Antibody Fv variants against Exiguobacterium NifW

The target was the nitrogenase-stabilizing/protective protein NifW from Exiguobacterium.

Target sequence (residues cited without a prefix): MDKSYFEGHEALIADVYRSFTRQFHALPTHRRTKRQLRNLAFSVIRQARPTYEERTVLYAYFAEFFRAVEEGQDEEIAFYKQIAQ

Starting Fv (heavy chain H:, light chain L:, each numbered sequentially): VH: QVQLVESGGGVVRPGRSLRLSCAASGFTSSFATVNWVRQAPGKGLEWVAHIDILFPSIYYRDSVKGRFTISRDDSKNTLYLQMNSLRTEDTAVYYCARRRNLYSLASSGEKLPEVWGLGTTVTVSS VL: DIVMTQSPLSLSVTPGEPASISCRSSQSLLNDEGEIFLDWYLQKPGHSPQLLIYLASNRASGVPDRFSGSGSGTEYTLKISRVEAEDVGVYYCMQEYGLAYTFGQGTKLEIK

A model of the two together, with the target as the first chain:
């Protein structure tokens, strides 16, 4: 993981992450699957109307975040949450 | 390895309050889903509440909504269950349990196995 | 809330014989990805509950392969191919499909 990849994009990531967590909060347990969460991420990214570069960064952010969650990598999870604050 | 220890149980009169603690070693507040489950004497298991710490979602069984509140202290790796307006029917052993990974990934679910504490006893009576 | 109904509520089994416990839900526990949000627990005498089976058919870490889960729709089964003395306790199904989780009433397994 190259931690510098997200430098300069923290405000964008934070905005999209807040939209994601708001909508995630409304999901019941059976809707919190990897596919459903990925689809939600795509949706909130699209709604932000990002540039090509911004979309690439946002896709990478959520892909890495979901991988860390799936693998139970608590320190990486904390790092990605810190970026989005 | 995750270990959970509940504490804060006791004997109280109806209408009083207690705060239960669920202290964990080996997990962070950034990733965990925790159930509170209770068991009245001689009875079966009853789900009380759960919290997803990663994307905070908190749900309570109807009979405790407005009376019970989950909170957390990340610096102590501890969750709390604040129980107000206790009733005799709240008498039970209270367990906390860290759930396996909630993201429905059978192969991934075993990286964070489910762990239960030993329970703490709450008695609501005179 | 989703009601979970177990049967039988008690059973007595000769060591080495199979056992089967049923659980019925008041609604489907299946999501649109084919996952079934039904778990099985065992509470041994004097112990905390332990997870046996998650998502209907997956054995939790450390659970012997004599335990298996199956089912779909609203009907689910826990099977023990050969009951051992250590299997004594109360078995519960639990749904995690809804926002509020619910347990079945429990099935007490005893050795003859």
């Amino acid at each position: 993981m190259d931690k510098s990849y997200f430098e300069g994009h923290e405000a964008l990531i934070a905005d999209v992450y807040r939209s994601f967590t708001r909508q995630f909060h409304a999901l019941p347990t059976h809707r919190r699957t990897k596919r459903q969460l990925r689809n939600l991420a795509f949706s909130v990214i699209r709604q932000a109307r990002p540039t090509y570069e911004e979309r690439t960064v946002l896709y990478a952010y959520f892909a890495e975040f979901f991988r860390a969650v799936e693998e139970g990598q608590d320190e990486e999870i904390a790092f990605y949450k810190q970026i989005a604050q | 390895q995750v270990q959970l220890v509940e504490s804060g149980g006791g004997v109280v009169r109806p209408g009083r309050s207690l705060r239960l603690s669920c202290a964990a070693s080996g997990f962070t507040s950034s990733f965990a889903t925790v159930n509170w489950v209770r068991q009245a004497p001689g009875k079966g298991l009853e789900w009380v509440a759960h919290i997803d710490i990663l994307f905070p979602s908190i749900y309570y069984r109807d009979s405790v909504k407005g009376r019970f509140t989950i909170s957390r202290d990340d610096s102590k790796n501890t969750l709390y269950l604040q129980m107000n307006s206790l009733r005799t029917e709240d008498t039970a052993v209270y367990y906390c349990a860290r759930r396996r990974n909630l993201y429905s990934l059978a192969s991934s679910g075993e990286k964070l196995p489910e762990v239960w504490g030993l329970g703490t006893t709450v008695t609501v009576s005179s | 809330d989703i009601v979970m109904t177990q049967s039988p509520l008690s059973l007595s089994v000769t060591p080495g014989e199979p056992a089967s416990i049923s659980c019925r839900s008041s609604q489907s526990l299946l999501n649109d990805e084919g996952e079934i949000f039904l778990d099985w627990y065992l509470q041994k005498p004097g112990h905390s509950p332990q997870l046996l089976i998650y998502l209907a058919s997956n054995r939790a870490s450390g659970v012997p392969d004599r335990f298996s889960g199956s089912g779909s729709g609203t009907e689910y089964t826990l099977k023990i191919s050969r009951v051992e003395a250590e299997d004594v306790g109360v078995y519960y199904c639990m749904q995690e499909y809804g926002l509020a989780y619910t347990f079945g009433q429990g099935t007490k397994l005893e050795i003859k």

All structures and binding changes described here were computed, and none was confirmed by measurement.

Step 1. H:P56G, H:I58F and H:L105Y were made in the starting design, the first reference. The H:P56 backbone had hydrogen-bonded to H25, H:I58 had grazed H25, and H:L105 had rested against K34. Predicted binding was much stronger, and the variant became the reference. H:Y105 reached both K34 and L37, H:G56 made no steady contact, and H:F58 stayed marginal. H:Y59 and H:Y103 closed against R32, which lost its salt bridge to H:D52. The larger ring at H:105 may have helped, but no substitution could be credited alone.

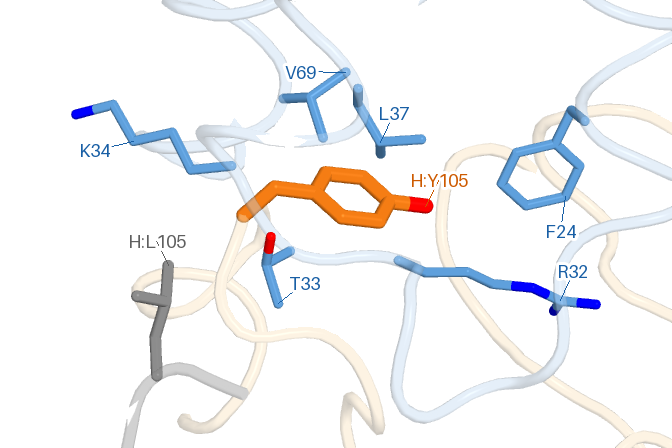
H:L105Y near K34 and L37, with the old binder laid onto the new pose, the old side chain gray, the new one orange and target residues blue. These views use one predicted model apiece and draw its polar contacts as dashes; the discussion ignores those that don't recur across predictions.

Step 2. H:T28N, H:F55V and L:L99N came together. H:T28 had brushed D74, L:L99 had leaned on P28, and H:F55 had sat among Y17, F20, T21, F24 and F65. The modelled interaction got far weaker, so the reference stood. Both asparagines added hydrogen bonds, H:N28 to D74 and L:N99 to L27 and T29, but H:V55 kept only T21 and F24. The new bonds probably could not make up for removing a ring from this aromatic patch.

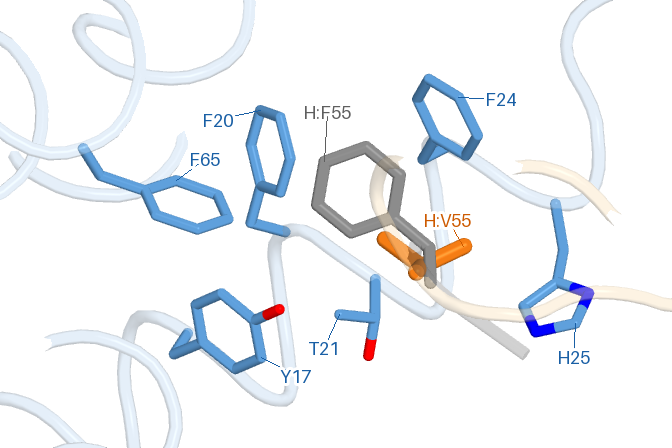
H:F55V with target Y17, F20, T21, F24 and F65.

Step 3. L:F37Q replaced a CDR-L1 ring that lay against T29 and H30. It was computed to be strongly unfavorable and was dropped. Glutamine retained only H30, and hydrogen bonds from L:N31 to H30 and L:E96 to T29 disappeared, although L:D32 gained a salt bridge with R31. The ring likely held this stretch of the target in place for its polar neighbours.

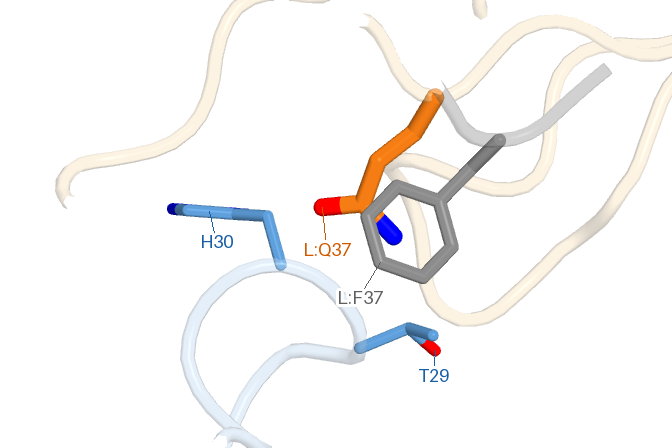
L:F37Q with target T29 and H30.

Step 4. H:F31T changed a CDR-H1 residue that contacted G72 and I77. The predicted effect was positive, and this variant became the reference. Threonine only skimmed V69 and I77, while the H:S30 backbone gained a hydrogen bond to D74. A smaller side chain may have let the loop settle closer to the target.

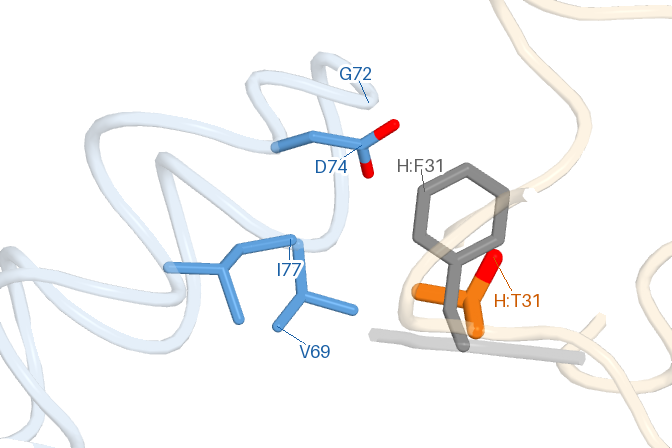
H:F31T with target V69, G72, D74 and I77.

Step 5. H:S108K, L:Y97M and L:Y101Q were combined. H:S108 had no steady partner, L:Y97 lay against H30 and hydrogen-bonded to it, and L:Y101 hydrogen-bonded to T29. Predicted binding was about the same, and the reference was kept. Neither H:K108 nor L:Q101 engaged the target steadily, while L:M97 preserved the packing and backbone bonds with H30. This suggested that neither tyrosine hydroxyl was essential.

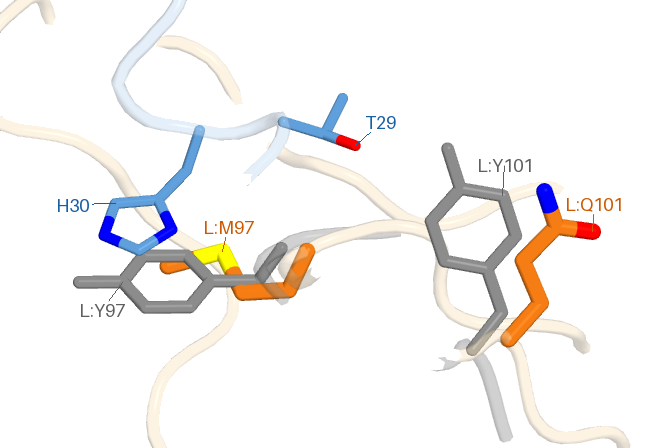
L:Y97M and L:Y101Q with target T29 and H30.

Step 6. H:L54D, H:F55I and H:Y105N altered two heavy-chain loops. H:L54 had contacted F65 and V69, with a backbone bond to K81; H:F55 had filled the aromatic patch; and H:Y105 had met K34 and E70. The variant was predicted to bind much more weakly and was set aside. H:D54 made only glancing contacts, H:I55 reached just T21 and F24, and H:N105 met T33 and the K34 backbone. Lost hydrophobic contact in CDR-H2 was a likely cause, though the effects could not be separated.

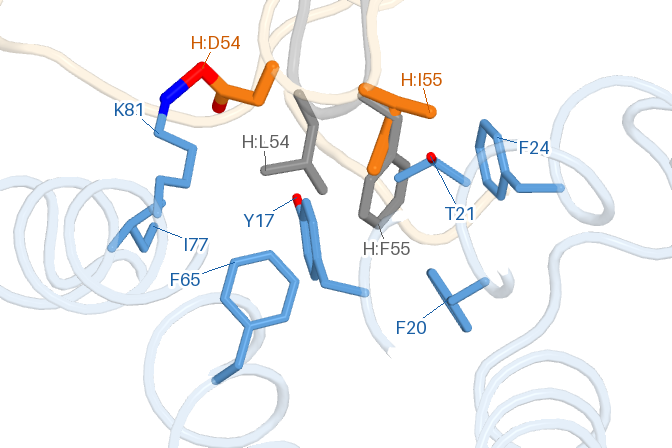
H:F55I and H:L54D with target Y17, F20, T21, F24, F65, I77 and K81.

Step 7. L:Y97W enlarged the CDR-L3 ring that lay against H30. The predicted effect was neutral, leaving the reference in place. Tryptophan kept the packing and backbone bonds, but the side-chain hydrogen bond to H30 went, as did that from L:Y101 to T29. As with methionine, the backbone seemed to matter more than which large side chain it carried.

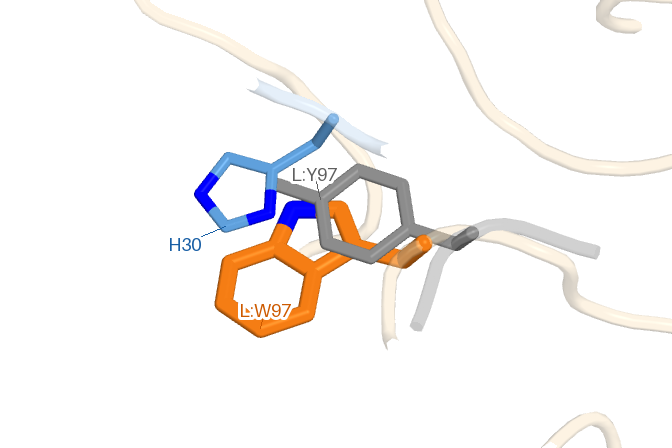
L:Y97W with target H30.

Step 8. H:L54S replaced the CDR-H2 leucine that touched F65 and V69. Predicted binding was far weaker, and leucine stayed. Serine held the backbone bond to K81 but lost both nonpolar contacts, and H:F55 parted from Y17. It was probably too small and polar to cover this surface.

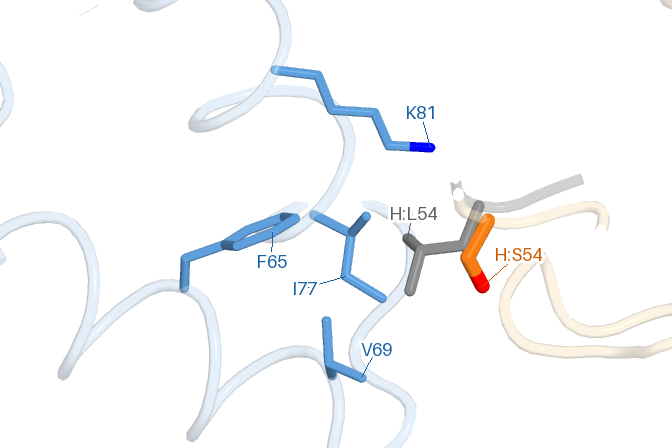
H:L54S with target F65, V69, I77 and K81.

Step 9. H:T28K, H:D52P and H:S104K were made at once. H:T28 had lightly touched D74, H:D52 had contacted F24 and formed a salt bridge with R32, and H:S104 had no stable contact. The predicted effect was strongly negative, and none was kept. The complex could not be modelled with confidence, so its contacts were unknown. Proline may have distorted CDR-H2 while removing its charge near R32, but the lysines could also have contributed.

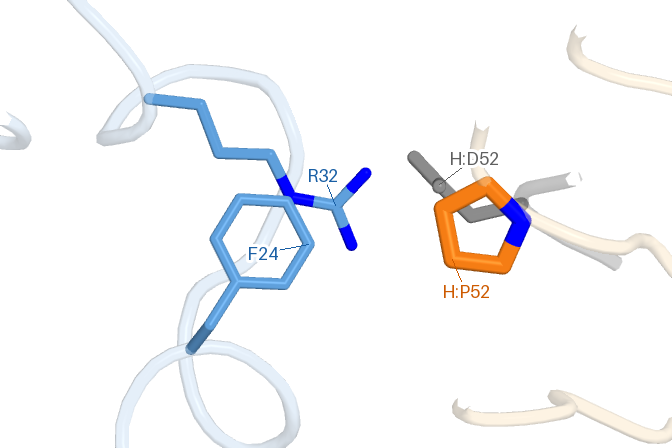
H:D52P with target F24 and R32.

Step 10. H:D52G, on its own, removed the side chain that met F24 and R32. The modelled interaction became much weaker, and the reference held. Glycine made no steady contact, and nothing was gained elsewhere. The loss plausibly reflected the missing charge and packing, perhaps with a looser loop.

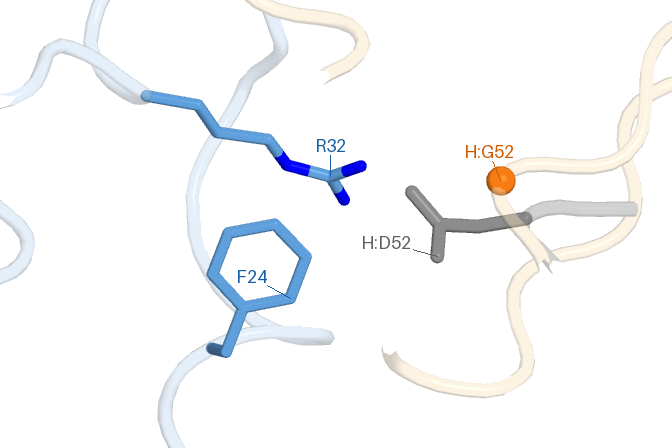
H:D52G with target F24 and R32.

Step 11. H:L54W put a large ring where leucine had met F65 and V69. It was computed to be highly unfavorable and was not carried forward. Tryptophan kept V69 but lost F65, and its backbone bonded to Y17, with H:I53 taking over the bond to K81. The site appeared to need a particular shape as well as hydrophobicity.

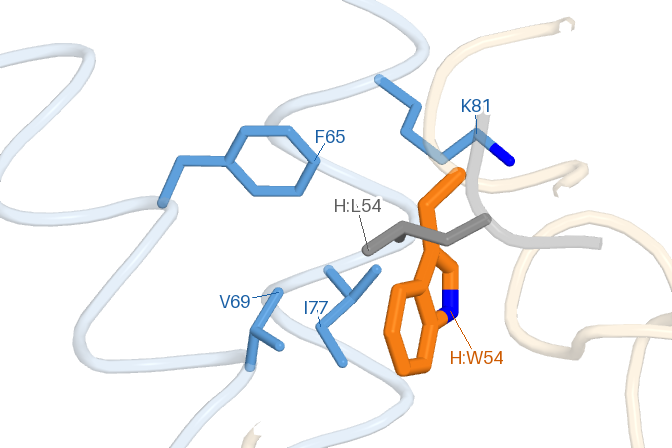
H:L54W with target F65, V69, I77 and K81.

Step 12. H:L54G deleted the same side chain from beside F65 and V69. The variant was predicted to bind far more weakly and was discarded. Glycine retained only the backbone bond to K81, while H:T31 and H:Y103 gained contact with V69. These neighbours apparently could not replace the fit of leucine.

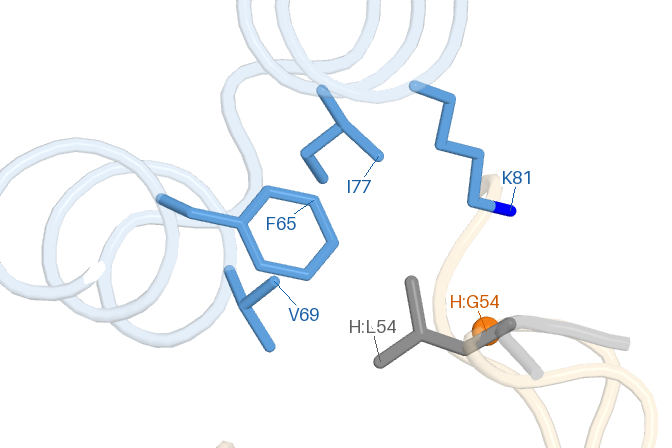
H:L54G with target F65, V69, I77 and K81.

Step 13. H:H50Y changed a CDR-H2 residue with no consistent target contact. The modelled interaction was essentially unchanged, so histidine remained. Tyrosine hydrogen-bonded to T29 and R32, H:S57 met H25, and H:Y103 and H:S104 met V69. The new bonds may only have repaid the cost of stripping water from the polar groups.

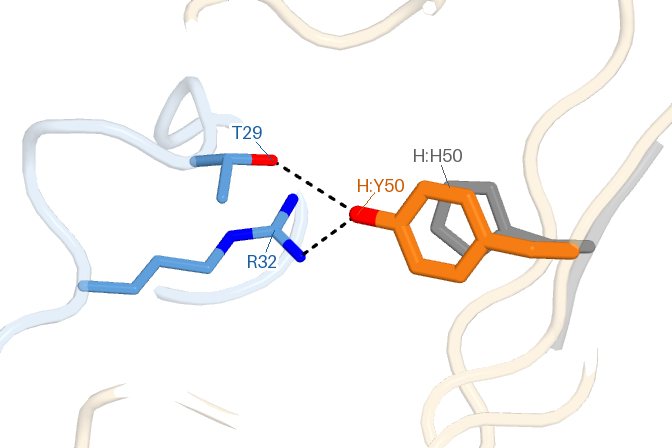
H:H50Y with target T29 and R32.

Step 14. H:S29T, H:F55P and H:S108Y were tried together. H:S29 had grazed D74, H:F55 had occupied the aromatic patch, and H:S108 had no steady partner. Predicted binding was weaker, and the reference stood. The pose shifted, H:P55 reached only Y17 and T21, and H:L54 lost V69. Neither H:T29 nor H:Y108 held a contact. Losing the phenyl ring was again the likeliest cause, though it was not isolated.

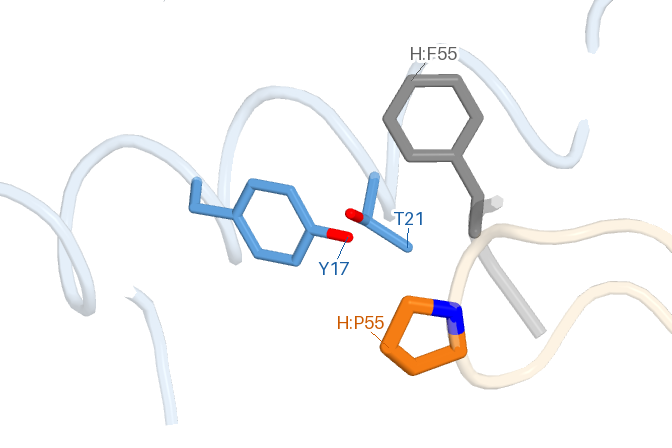
H:F55P with target Y17 and T21, the old binder laid onto the new pose.

Step 15. H:D52E, H:Y105L and L:G98D followed. H:D52 had met F24 and R32, H:Y105 had touched K34 and E70, and L:G98 had skirted P28 and T29. The set was computed to be neutral and was not adopted. H:E52 kept F24 without the salt bridge, H:L105 lay against L37 and V69, and L:D98 stayed peripheral. Unless opposing effects cancelled, either acid was acceptable at H:52, and tyrosine was not essential at H:105.

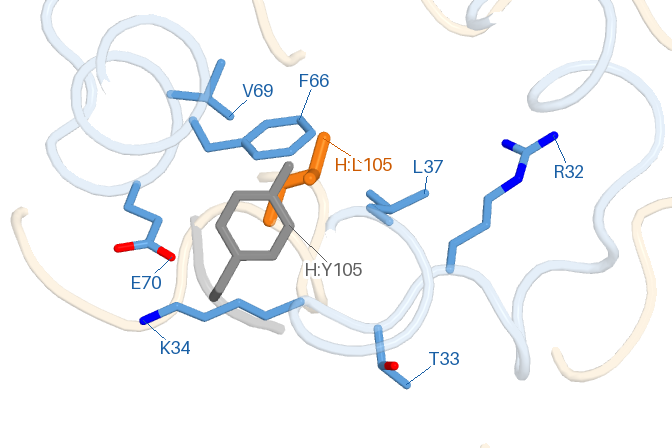
H:Y105L with target K34, L37, V69 and E70.

Step 16. L:E96N removed a CDR-L3 charge from a residue whose backbone hydrogen-bonded to T29. The variant was predicted to bind more tightly and became the reference. Asparagine only brushed T29, while H:S57 gained H25, and H:Y103 and H:S104 gained V69. The same gains had brought no benefit in step 13, so the contacts did not explain this result.

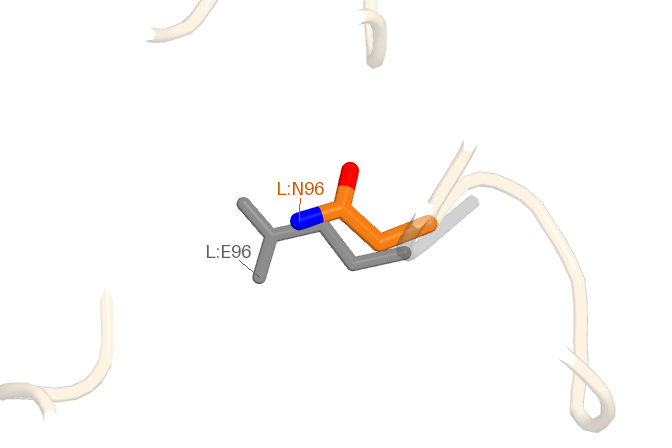
L:E96N, with no target residue close enough to be drawn.

Step 17. H:D52L replaced the aspartate, which in this reference contacted only F24. The predicted effect was sharply negative, and aspartate was retained. Leucine touched both F24 and R32, but H:S57 lost F24 and H25, and H:S104 lost V69. Taken with the glycine, proline and glutamate variants, this suggested that a negative charge near R32 mattered even without a steady salt bridge.

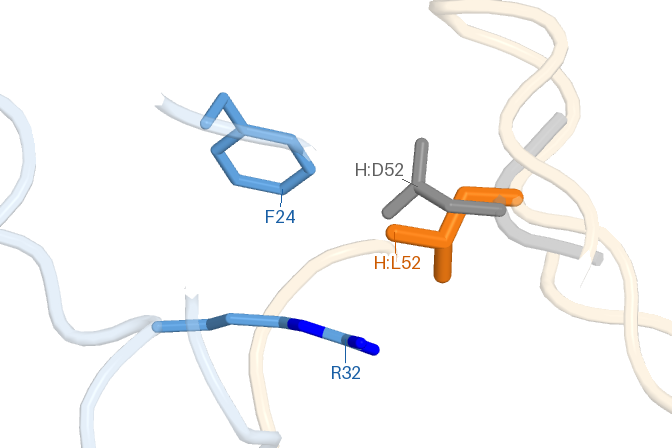
H:D52L with target F24 and R32.

The best design came from step 16. It carried H:F31T, H:P56G, H:I58F, H:L105Y and L:E96N, and was predicted to bind much more tightly than the start.

Final Fv: VH: QVQLVESGGGVVRPGRSLRLSCAASGFTSSTATVNWVRQAPGKGLEWVAHIDILFGSFYYRDSVKGRFTISRDDSKNTLYLQMNSLRTEDTAVYYCARRRNLYSYASSGEKLPEVWGLGTTVTVSS VL: DIVMTQSPLSLSVTPGEPASISCRSSQSLLNDEGEIFLDWYLQKPGHSPQLLIYLASNRASGVPDRFSGSGSGTEYTLKISRVEAEDVGVYYCMQNYGLAYTFGQGTKLEIK

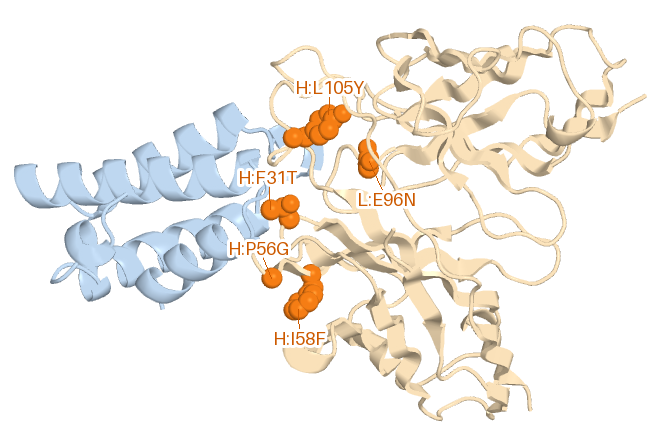
The whole final complex, with the target pale blue, the binder pale orange and side chains that differ from the start as orange spheres.

The predictions favored a CDR-H2 that closely fitted the target's hydrophobic helical surface. That meant leucine at H:54 against F65 and V69, where glycine, serine and tryptophan were each strongly unfavorable. It also meant phenylalanine at H:55 against F20, T21, F24 and F65, although that ring was only ever replaced alongside other substitutions. Beside them, H:52 was best left acidic, near F24 and R32. In the confidently modelled final complex, H:Y59 and H:Y103 also contacted R32, but neither was varied.

On the light chain, the predictions favored the L:F37 ring against T29 and H30, supported by backbone hydrogen bonds from CDR-L3, where L:97 accepted other large side chains. They preferred threonine to phenylalanine at H:31 and asparagine to glutamate at L:96. They argued against shrinking or enlarging H:L54, removing the ring of H:F55 or L:F37, neutralizing H:D52, and counting on extra hydrogen bonds to replace close nonpolar contact.